# Mutating a nanobody against an archaeal small heat shock protein domain

The surface this nanobody covered was made mostly of β-strands, together with a short loop carrying a proline and a histidine. It mixed hydrophobic side chains with charged ones, chiefly lysines and arginines, and offered exposed backbone for hydrogen bonding. The target was an archaeal SHSP (small heat shock protein) domain-containing protein.

Target sequence: MEPLTHVEEIEDSIIIYVDLPFVRKEDISIYLRGRLLEISAVTKVSVEKFNFGVFHRREEMKKFRKVFSLPYEVEPHSAKAKYQNGILKITLKKKVKREEIKVR

Starting nanobody: QVQLQESGGGLVQPGGSLRLSCAASGSRIKGNNVGWYRQAPGKQREPVAISFDEDLSIYAEPVKGRFTISRDNAQNKVYLQMNSLKPEDTAVYYCWLYQQPSGRLSWGQGTQVTVSS

Folding the sequences together gives this model.
């Protein structure tokens, strides 16, 4: 299942918003491989339908997964991630291009 | 000024576990990114795990489901729990701290992890 996403690109950063309702923070997995950023999570909501006399097994867990192909090289050390109100926000800083002199 | 000291490395058999520790001084880890890189012989350093706050982390795909990063902001320490170790996990493991807003990246001296039967 792909979550709803929104991506903002600003001068020095890429900001990724991922809608992950009803997910515990500790059940969010973020993986990085080269320029690929993978976000996955499992929902903890289990709903069993036992009304109306019809038995049907409903999936107890839903898995959210999205892979982002980053358009720029990023500085993973400067990344930020926060999860609040069902929204995961990831900020990835682009590699600095204006480094001209390395002093001390 | 920032100093990072790793510990907990060693020799372990495949399938075994190790817990690495990193004590930071000269800067607080609270509010900053901390993490682990590793370097196998003849290879470039590669990321292992990044901790952004106490509950959110990024992991490299090869360690998915086997390694867990954690931090203790009060004691100014970072940990890496390494389970189900494989020979390809053999490397020197480096703790790092990225200070904000300065953008200064500091590294520890590294601790050797060897996974061999």
């Amino acid at each position: 299942m792909e979550p709803l996403t929104h991506v903002e690109e600003i001068e020095d950063s890429i900001i990724i918003y991922v809608d992950l309702p009803f997910v515990r923070k500790e059940d969010i997995s973020i993986y990085l491989r080269g320029r690929l950023l993978e976000i996955s999570a499992v929902t903890k909501v289990s709903v069993e339908k036992f009304n109306f006399g019809v038995f049907h097994r409903r999936e107890e867990m839903k898995k959210f997964r999205k892979v982002f192909s980053l358009p720029y090289e990023v500085e993973p050390h400067s990344a930020k991630a926060k999860y609040q109100n069902g929204i995961l926000k990831i900020t990835l800083k682009k590699k600095v291009k204006r480094e001209e002199i390395k002093v001390r | 000024q920032v100093q990072l000291q790793e510990s907990g490395g060693g020799l372990v058999q495949p399938g075994g576990s190790l817990r690495l520790s990193c004590a930071a001084s000269g800067s607080r880890i609270k509010g900053n990114n901390v993490g682990w890189y590793r370097q196998a012989p003849g290879k470039q350093r590669e990321p292992v795990a990044i901790s952004f706050d106490e509950d959110l982390s990024i992991y490299a795909e090869p360690v998915k489901g086997r390694f867990t990063i954690s931090r203790d902001n009060a004691q100014n320490k970072v940990y890496l729990q390494m389970n189900s170790l494989k020979p390809e996990d053999t490397a020197v493991y480096y703790c790092w701290l990225y200070q904000q807003p300065s953008g200064r990246l500091s590294w520890g001296q590294g601790t050797q992890v060897t996974v061999s039967s």

Numbering is sequential along each chain and follows no antibody scheme. Every structure and outcome here is a computed prediction, and none was tested at the bench.

In the starting model, the binder's CDR2 lay along the target's strand around I30, while binder residues N33, Y37, W96, Y98 and L105 gathered around target H77. Each variant was made from the running best, initially this starting design.

## I50V and L105S

Were the binder to take on I50V and L105S, the predicted result would be a loss of binding. Binder I50 in CDR2 had packed against target P76, and L105 in CDR3 against H77. The variant had no reliable bound structure. Both mutations removed hydrophobic bulk beside the same loop, a plausible cost, though neither could be blamed alone.

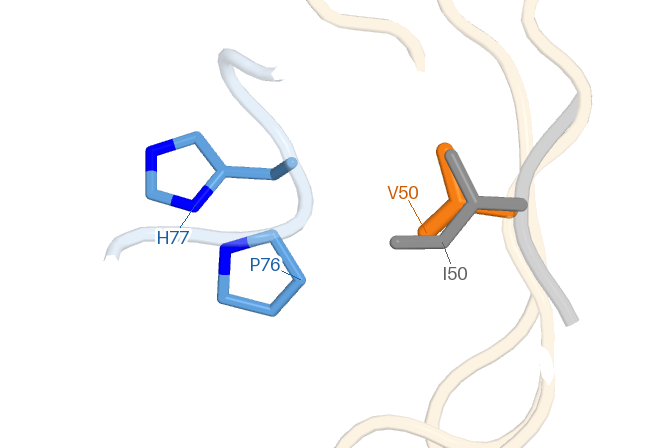
I50V near target P76 and H77, with the old side chain in gray, the new one in orange and target residues in blue. In every panel, a dashed line is a polar contact in that particular model; the text counts only contacts that most of the models share.

## F52I and Y98N

Against the running best, the F52I/Y98N variant was predicted to lose on affinity. Binder F52 in CDR2 had rested on target A79, K80 and A81, and Y98 in CDR3 on H77 and S78. The model could not place this variant with confidence. Asparagine lacks tyrosine's broad ring, so lost packing on the loop was one possible cause.

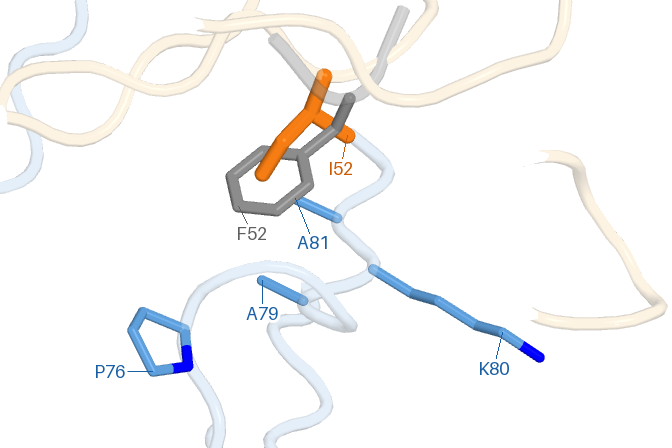
F52I beside target P76, A79, K80 and A81.

## F52E and Y59W

With F52E and Y59W, the binder was expected to bind less strongly. Binder Y59 in CDR2 had packed on target Y31 and formed backbone hydrogen bonds with I30 and L32. No trustworthy complex emerged. A charge beside the target's alanines or a larger ring beside the paired strands could each have been responsible.

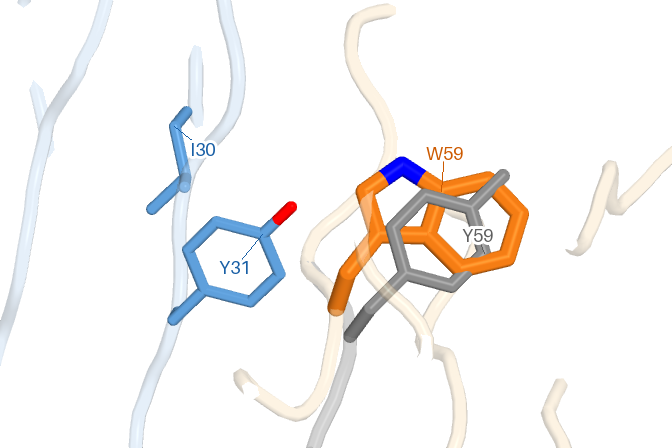
Y59W next to target I30 and Y31.

## F52T

For the F52T variant, we'd expect binding to be stronger than the running best's. Where phenylalanine had packed on target A79, K80 and A81, threonine only grazed the two alanines. Lost contact does not itself explain a gain, but a smaller residue may have let CDR2 settle more comfortably. F52T was carried forward.

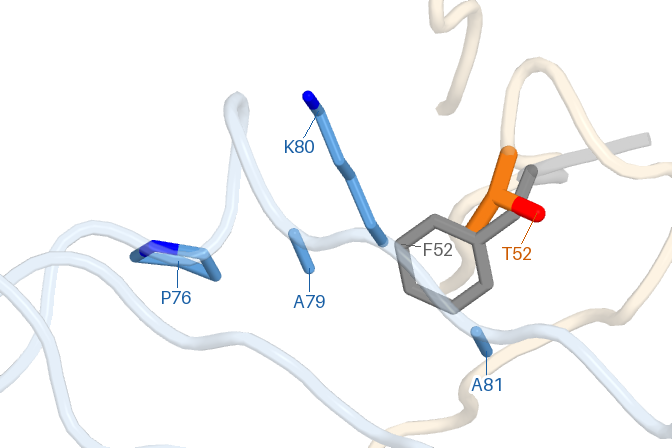
F52T with target P76, A79, K80 and A81.

## N33M and T52P

Introducing N33M and T52P gave a large predicted loss of binding. Binder N33 in CDR1 had hydrogen-bonded to the backbone of target H77 and A79, while T52 made only light contact. The variant's binding mode was uncertain. Methionine cannot reproduce asparagine's hydrogen bonding, and proline might have distorted CDR2.

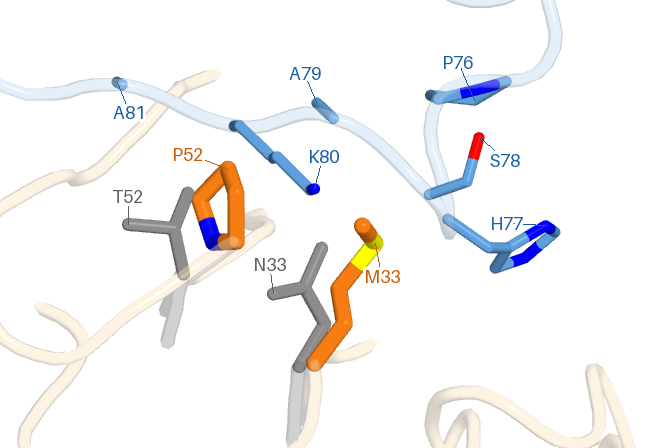
N33M and T52P overlaid on the earlier design's pose, near target residues P76 through A81.

## Q100F

Against the running best, the Q100F variant won on predicted affinity. Glutamine at this CDR3 position had only brushed target K80, whereas phenylalanine packed against both S78 and K80. Lysine has a long hydrocarbon stem beneath its charge, which probably gave the ring a useful surface. Q100F was kept.

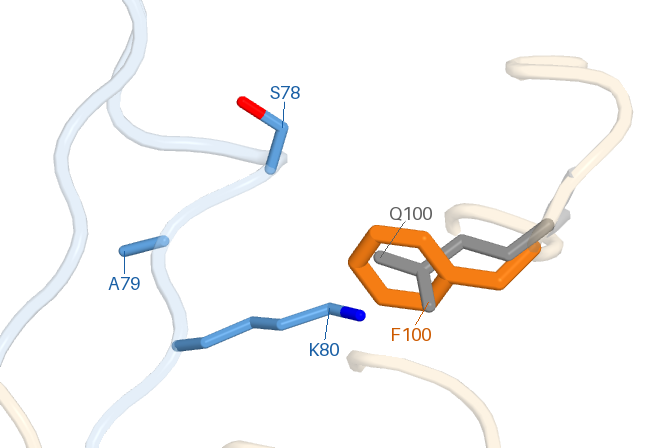
Q100F alongside target S78, A79 and K80.

## I58L

Edited by I58L, the binder was predicted to bind less strongly. In CDR2, isoleucine had packed on target I30, and leucine kept that contact while also reaching A79. However, the binder's framework residue E61 lost its packing and salt bridge with target R33. In this background, moving the side chain's branch point may have shifted the binder enough to cost more than it gained.

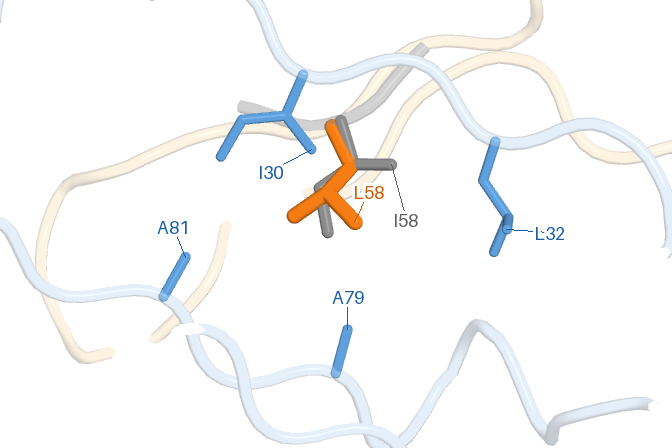
I58L among target I30, L32, A79 and A81.

## T52V

For the T52V variant, we'd expect binding roughly on par with the running best's. Valine, nearly threonine's shape, skimmed target A79 and A81 in the same way. Nearby, binder D53 gained a salt bridge to target K25 and D55 packed on that lysine, while E54 lost contact with A81 and K82. The tie suggested that threonine's hydroxyl was dispensable here. T52 stayed.

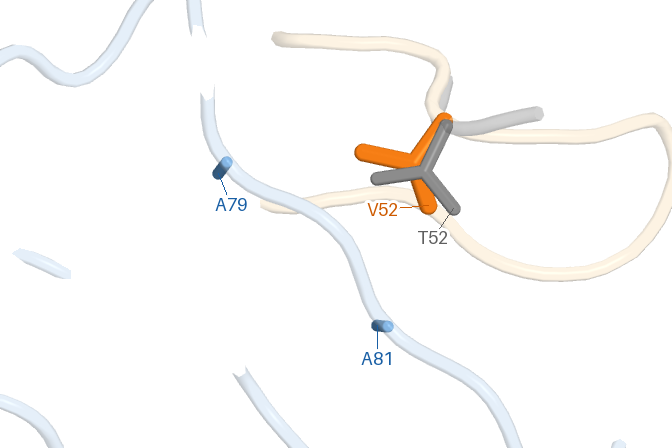
T52V facing target A79 and A81.

## L56I and S57P

Were the binder to take on L56I and S57P in CDR2, the modelled result would be an improvement in binding. Binder L56 had packed on target K25, I28, A81, K82 and Y83. Isoleucine packed on K25, I28 and I30, and its backbone hydrogen-bonded to that of A81. Proline, like the serine before it, made only slight contact with I30, and binder D55 replaced E54 against target A81 and K82.

Isoleucine favors extended backbone and proline restricts motion, so the pair may have held CDR2 in a better shape, though their contributions could not be separated. Both were carried forward.

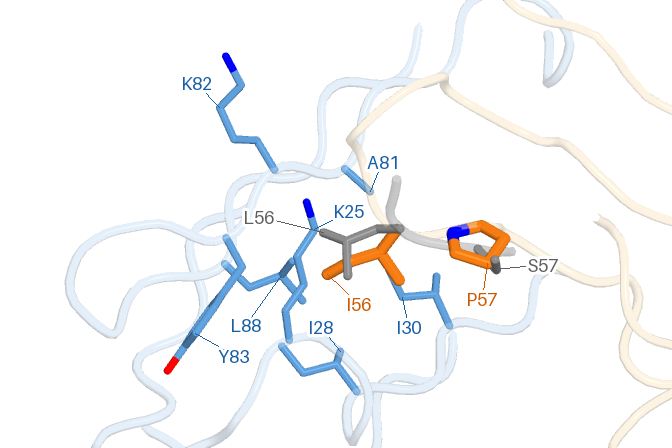
L56I and S57P with target K25, I28, I30, A81, K82, Y83 and L88.

## I58L and L105Q

Against the running best, the I58L/L105Q variant came out ahead on computed affinity. Leucine at 58 kept target I30 and this time reached P76, while glutamine at 105 retained only a trace of the former packing on H77. Binder T52 now packed on A79, and D53 packed on K80 and hydrogen-bonded to the A81 backbone. Binder Y37 lost its packing on H77, and D55 left A81 and K82.

I58L had been unfavorable earlier, so the remodelled CDR2, the accompanying L105Q or both presumably made the difference. Both mutations joined the running best.

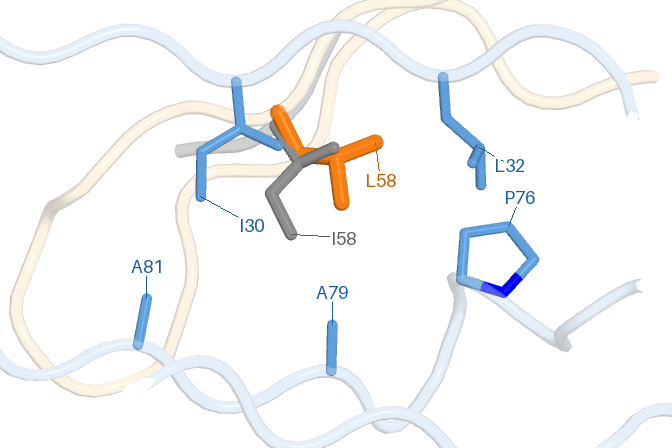
I58L surrounded by target I30, L32, P76, A79 and A81.

## N33T and I50T

With N33T and I50T, the binder was expected to bind far less strongly. Binder N33 had bonded to the backbone of target H77 and A79, and I50 had covered P76. The variant could not be positioned reliably. Threonine may have been too short at 33, too small and polar at 50, or both.

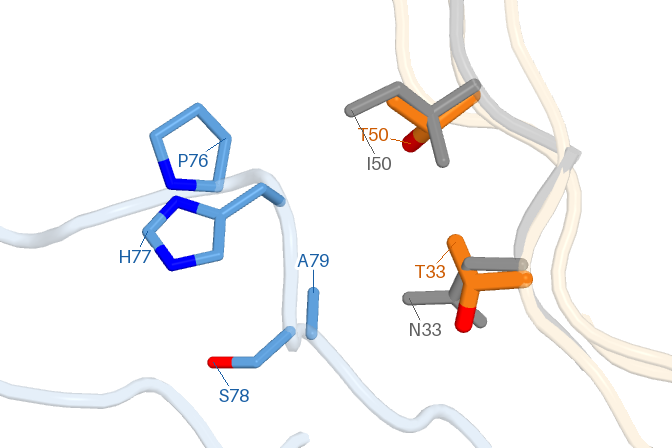
N33T and I50T superimposed on the earlier design's pose, beside target P76, H77, S78 and A79.

## D53T

For the D53T variant, we'd expect binding to be much weaker than the running best's. This CDR2 aspartate had packed on target K80 and hydrogen-bonded to the A81 backbone, and without it no convincing complex was found. Threonine removed a negative charge from a lysine-rich area and changed the hydrogen-bonding geometry, either of which might explain the drop.

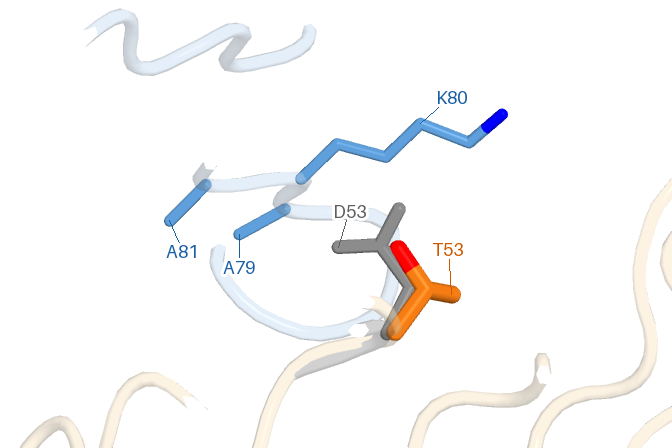
D53T placed on the earlier design's pose, near target A79, K80 and A81.

## Q105E

Taking on Q105E produced essentially no change in predicted binding. Glutamine and glutamate both sat at the fringe of target H77, apparently too loosely engaged for the added charge to matter. Q105 was retained.

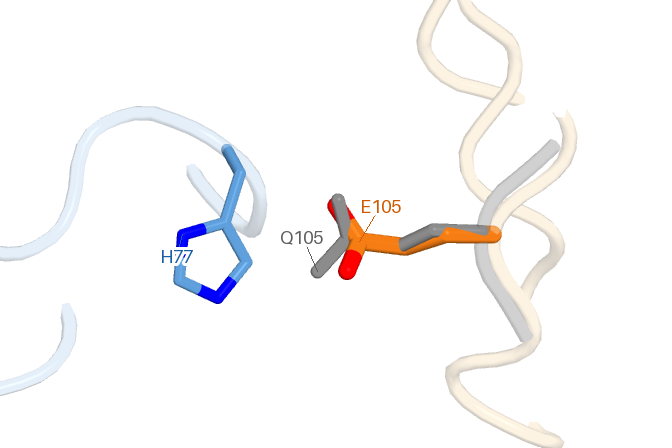
Q105E near target H77.

## N33K and I56N

Against the running best, the N33K/I56N variant lost heavily on predicted affinity. Binder N33 had held the backbone of target H77 and A79, and I56 had nestled among K25, I28, I30, A81 and K82. The model gave no dependable arrangement for the variant. Lysine brought a long, positive side chain toward an already basic surface, and asparagine put a polar group into a greasy patch. Either could have hurt.

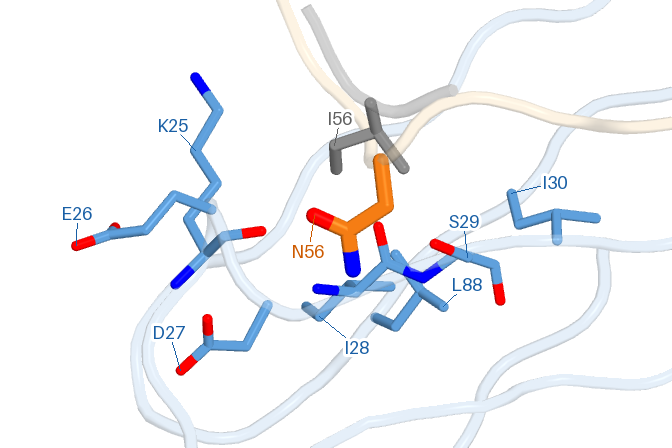
I56N mapped onto the earlier design's pose, with target K25, I28, I30 and L88 among its neighbors.

## I50M

Edited by I50M, the binder was predicted to bind less strongly. Isoleucine had packed on target P76, but methionine lay against H77 instead. Binder T52 traded A79 for packing and a backbone-directed hydrogen bond at A81, D55 gained a salt bridge to K25, and I56 lost K82. The new contacts evidently did not compensate, suggesting that isoleucine's fit against P76 mattered beyond hydrophobicity alone.

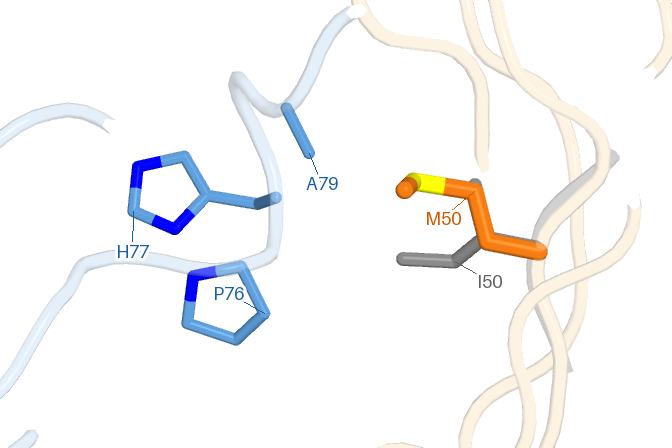
I50M beside target P76, H77 and A79.

## P57I and L58F

For the P57I/L58F variant, we'd expect far weaker binding than the running best's. Position 57 kept the backbone hydrogen bond it had by then formed with target I30. Phenylalanine at 58 held I30, left P76 and reached A79, I90 and L92. Binder D53 swapped its K80 packing and A81 hydrogen bond for a salt bridge to K80, T52 lost A79, and I56 gained L88. The larger ring may have displaced CDR2, or removing proline may have loosened it.

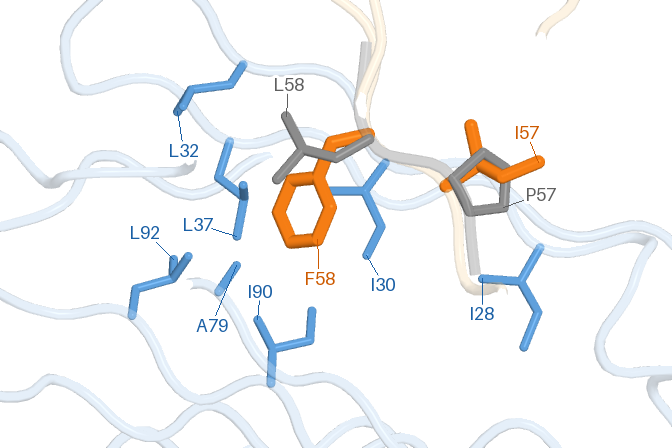
P57I and L58F with target I28, I30, L32, L37, A79, I90 and L92.

## Y59R

Were the binder to take on Y59R, the computed result would be a large loss of binding. Tyrosine had packed on target S29 and Y31. Arginine hydrogen-bonded to both, still packed on Y31 and preserved the backbone bonds to I30 and L32. Binder I56 and L58 also gained contacts with Y83 and Y31, respectively. These contacts did not explain the loss, though giving up aromatic packing or adding positive charge may have contributed.

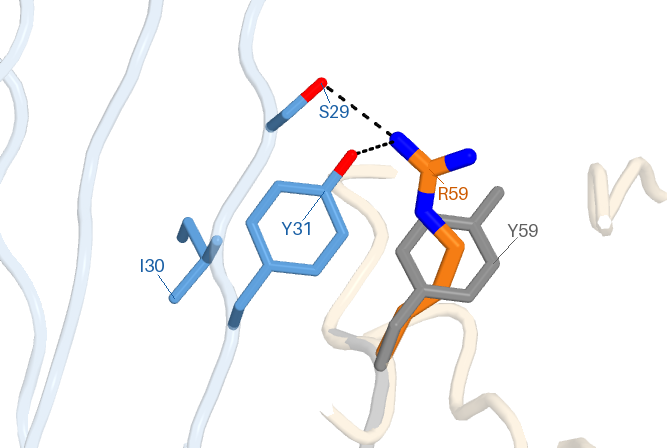
Y59R against target S29, I30 and Y31.

## I50E and Y98D

Against the running best, the I50E/Y98D variant fell far behind on predicted affinity. Binder I50 had covered target P76, and Y98 had covered H77 and S78. No bound structure could be assigned with confidence. Both mutations replaced a packing surface with a carboxylate, which is costly to shield from water without a suitable partner.

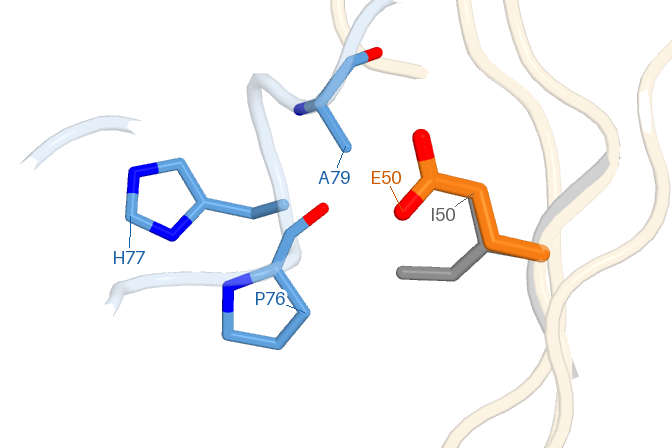
I50E laid over the earlier design's pose, near target P76, H77 and A79.

## The overall best design

The best design carried F52T, L56I, S57P, I58L, Q100F and L105Q. It was predicted to bind far better than the starting nanobody, with a confidently modelled interface.

Final sequence: QVQLQESGGGLVQPGGSLRLSCAASGSRIKGNNVGWYRQAPGKQREPVAISTDEDIPLYAEPVKGRFTISRDNAQNKVYLQMNSLKPEDTAVYYCWLYQFPSGRQSWGQGTQVTVSS

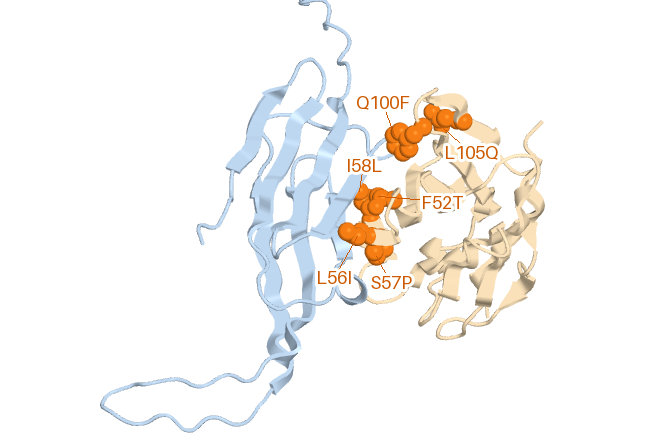
The whole final complex, with the target in pale blue, the binder in pale orange and side chains that differ from the start as orange spheres.

## What this target wants from a binder

Along the target's S29–L32 strand, the predictions favored backbone pairing through binder positions 57 and 59, with tyrosine at 59 lying on Y31. Medium-sized aliphatic residues suited the neighboring hydrophobic surface: I56 against target I28 and I30, and L58 against I30 and P76. Those choices, along with P57, arrived in paired mutations, and leucine at 58 depended on context. Framework E61 and K64 met target R33 and E38 but were never varied.

Around target P76–A81, the predictions favored isoleucine at binder position 50, a small threonine or valine at 52, aspartate at 53 and phenylalanine at 100. N33 supplied hydrogen bonds to the target's backbone, while W96 and Y98 supplied aromatic packing on H77. Every variant replacing N33 or Y98 fared worse, although each carried a second mutation. Position 105 accepted glutamine or glutamate about equally.

The predictions argued most directly against methionine at 50, threonine at 53 and arginine at 59. Paired mutations also cautioned against polar residues at 50 and 56 and a bulky ring at 58. Extra contacts alone were a poor guide to predicted affinity, which seemed to depend more on side chains that fitted without disturbing their neighbors.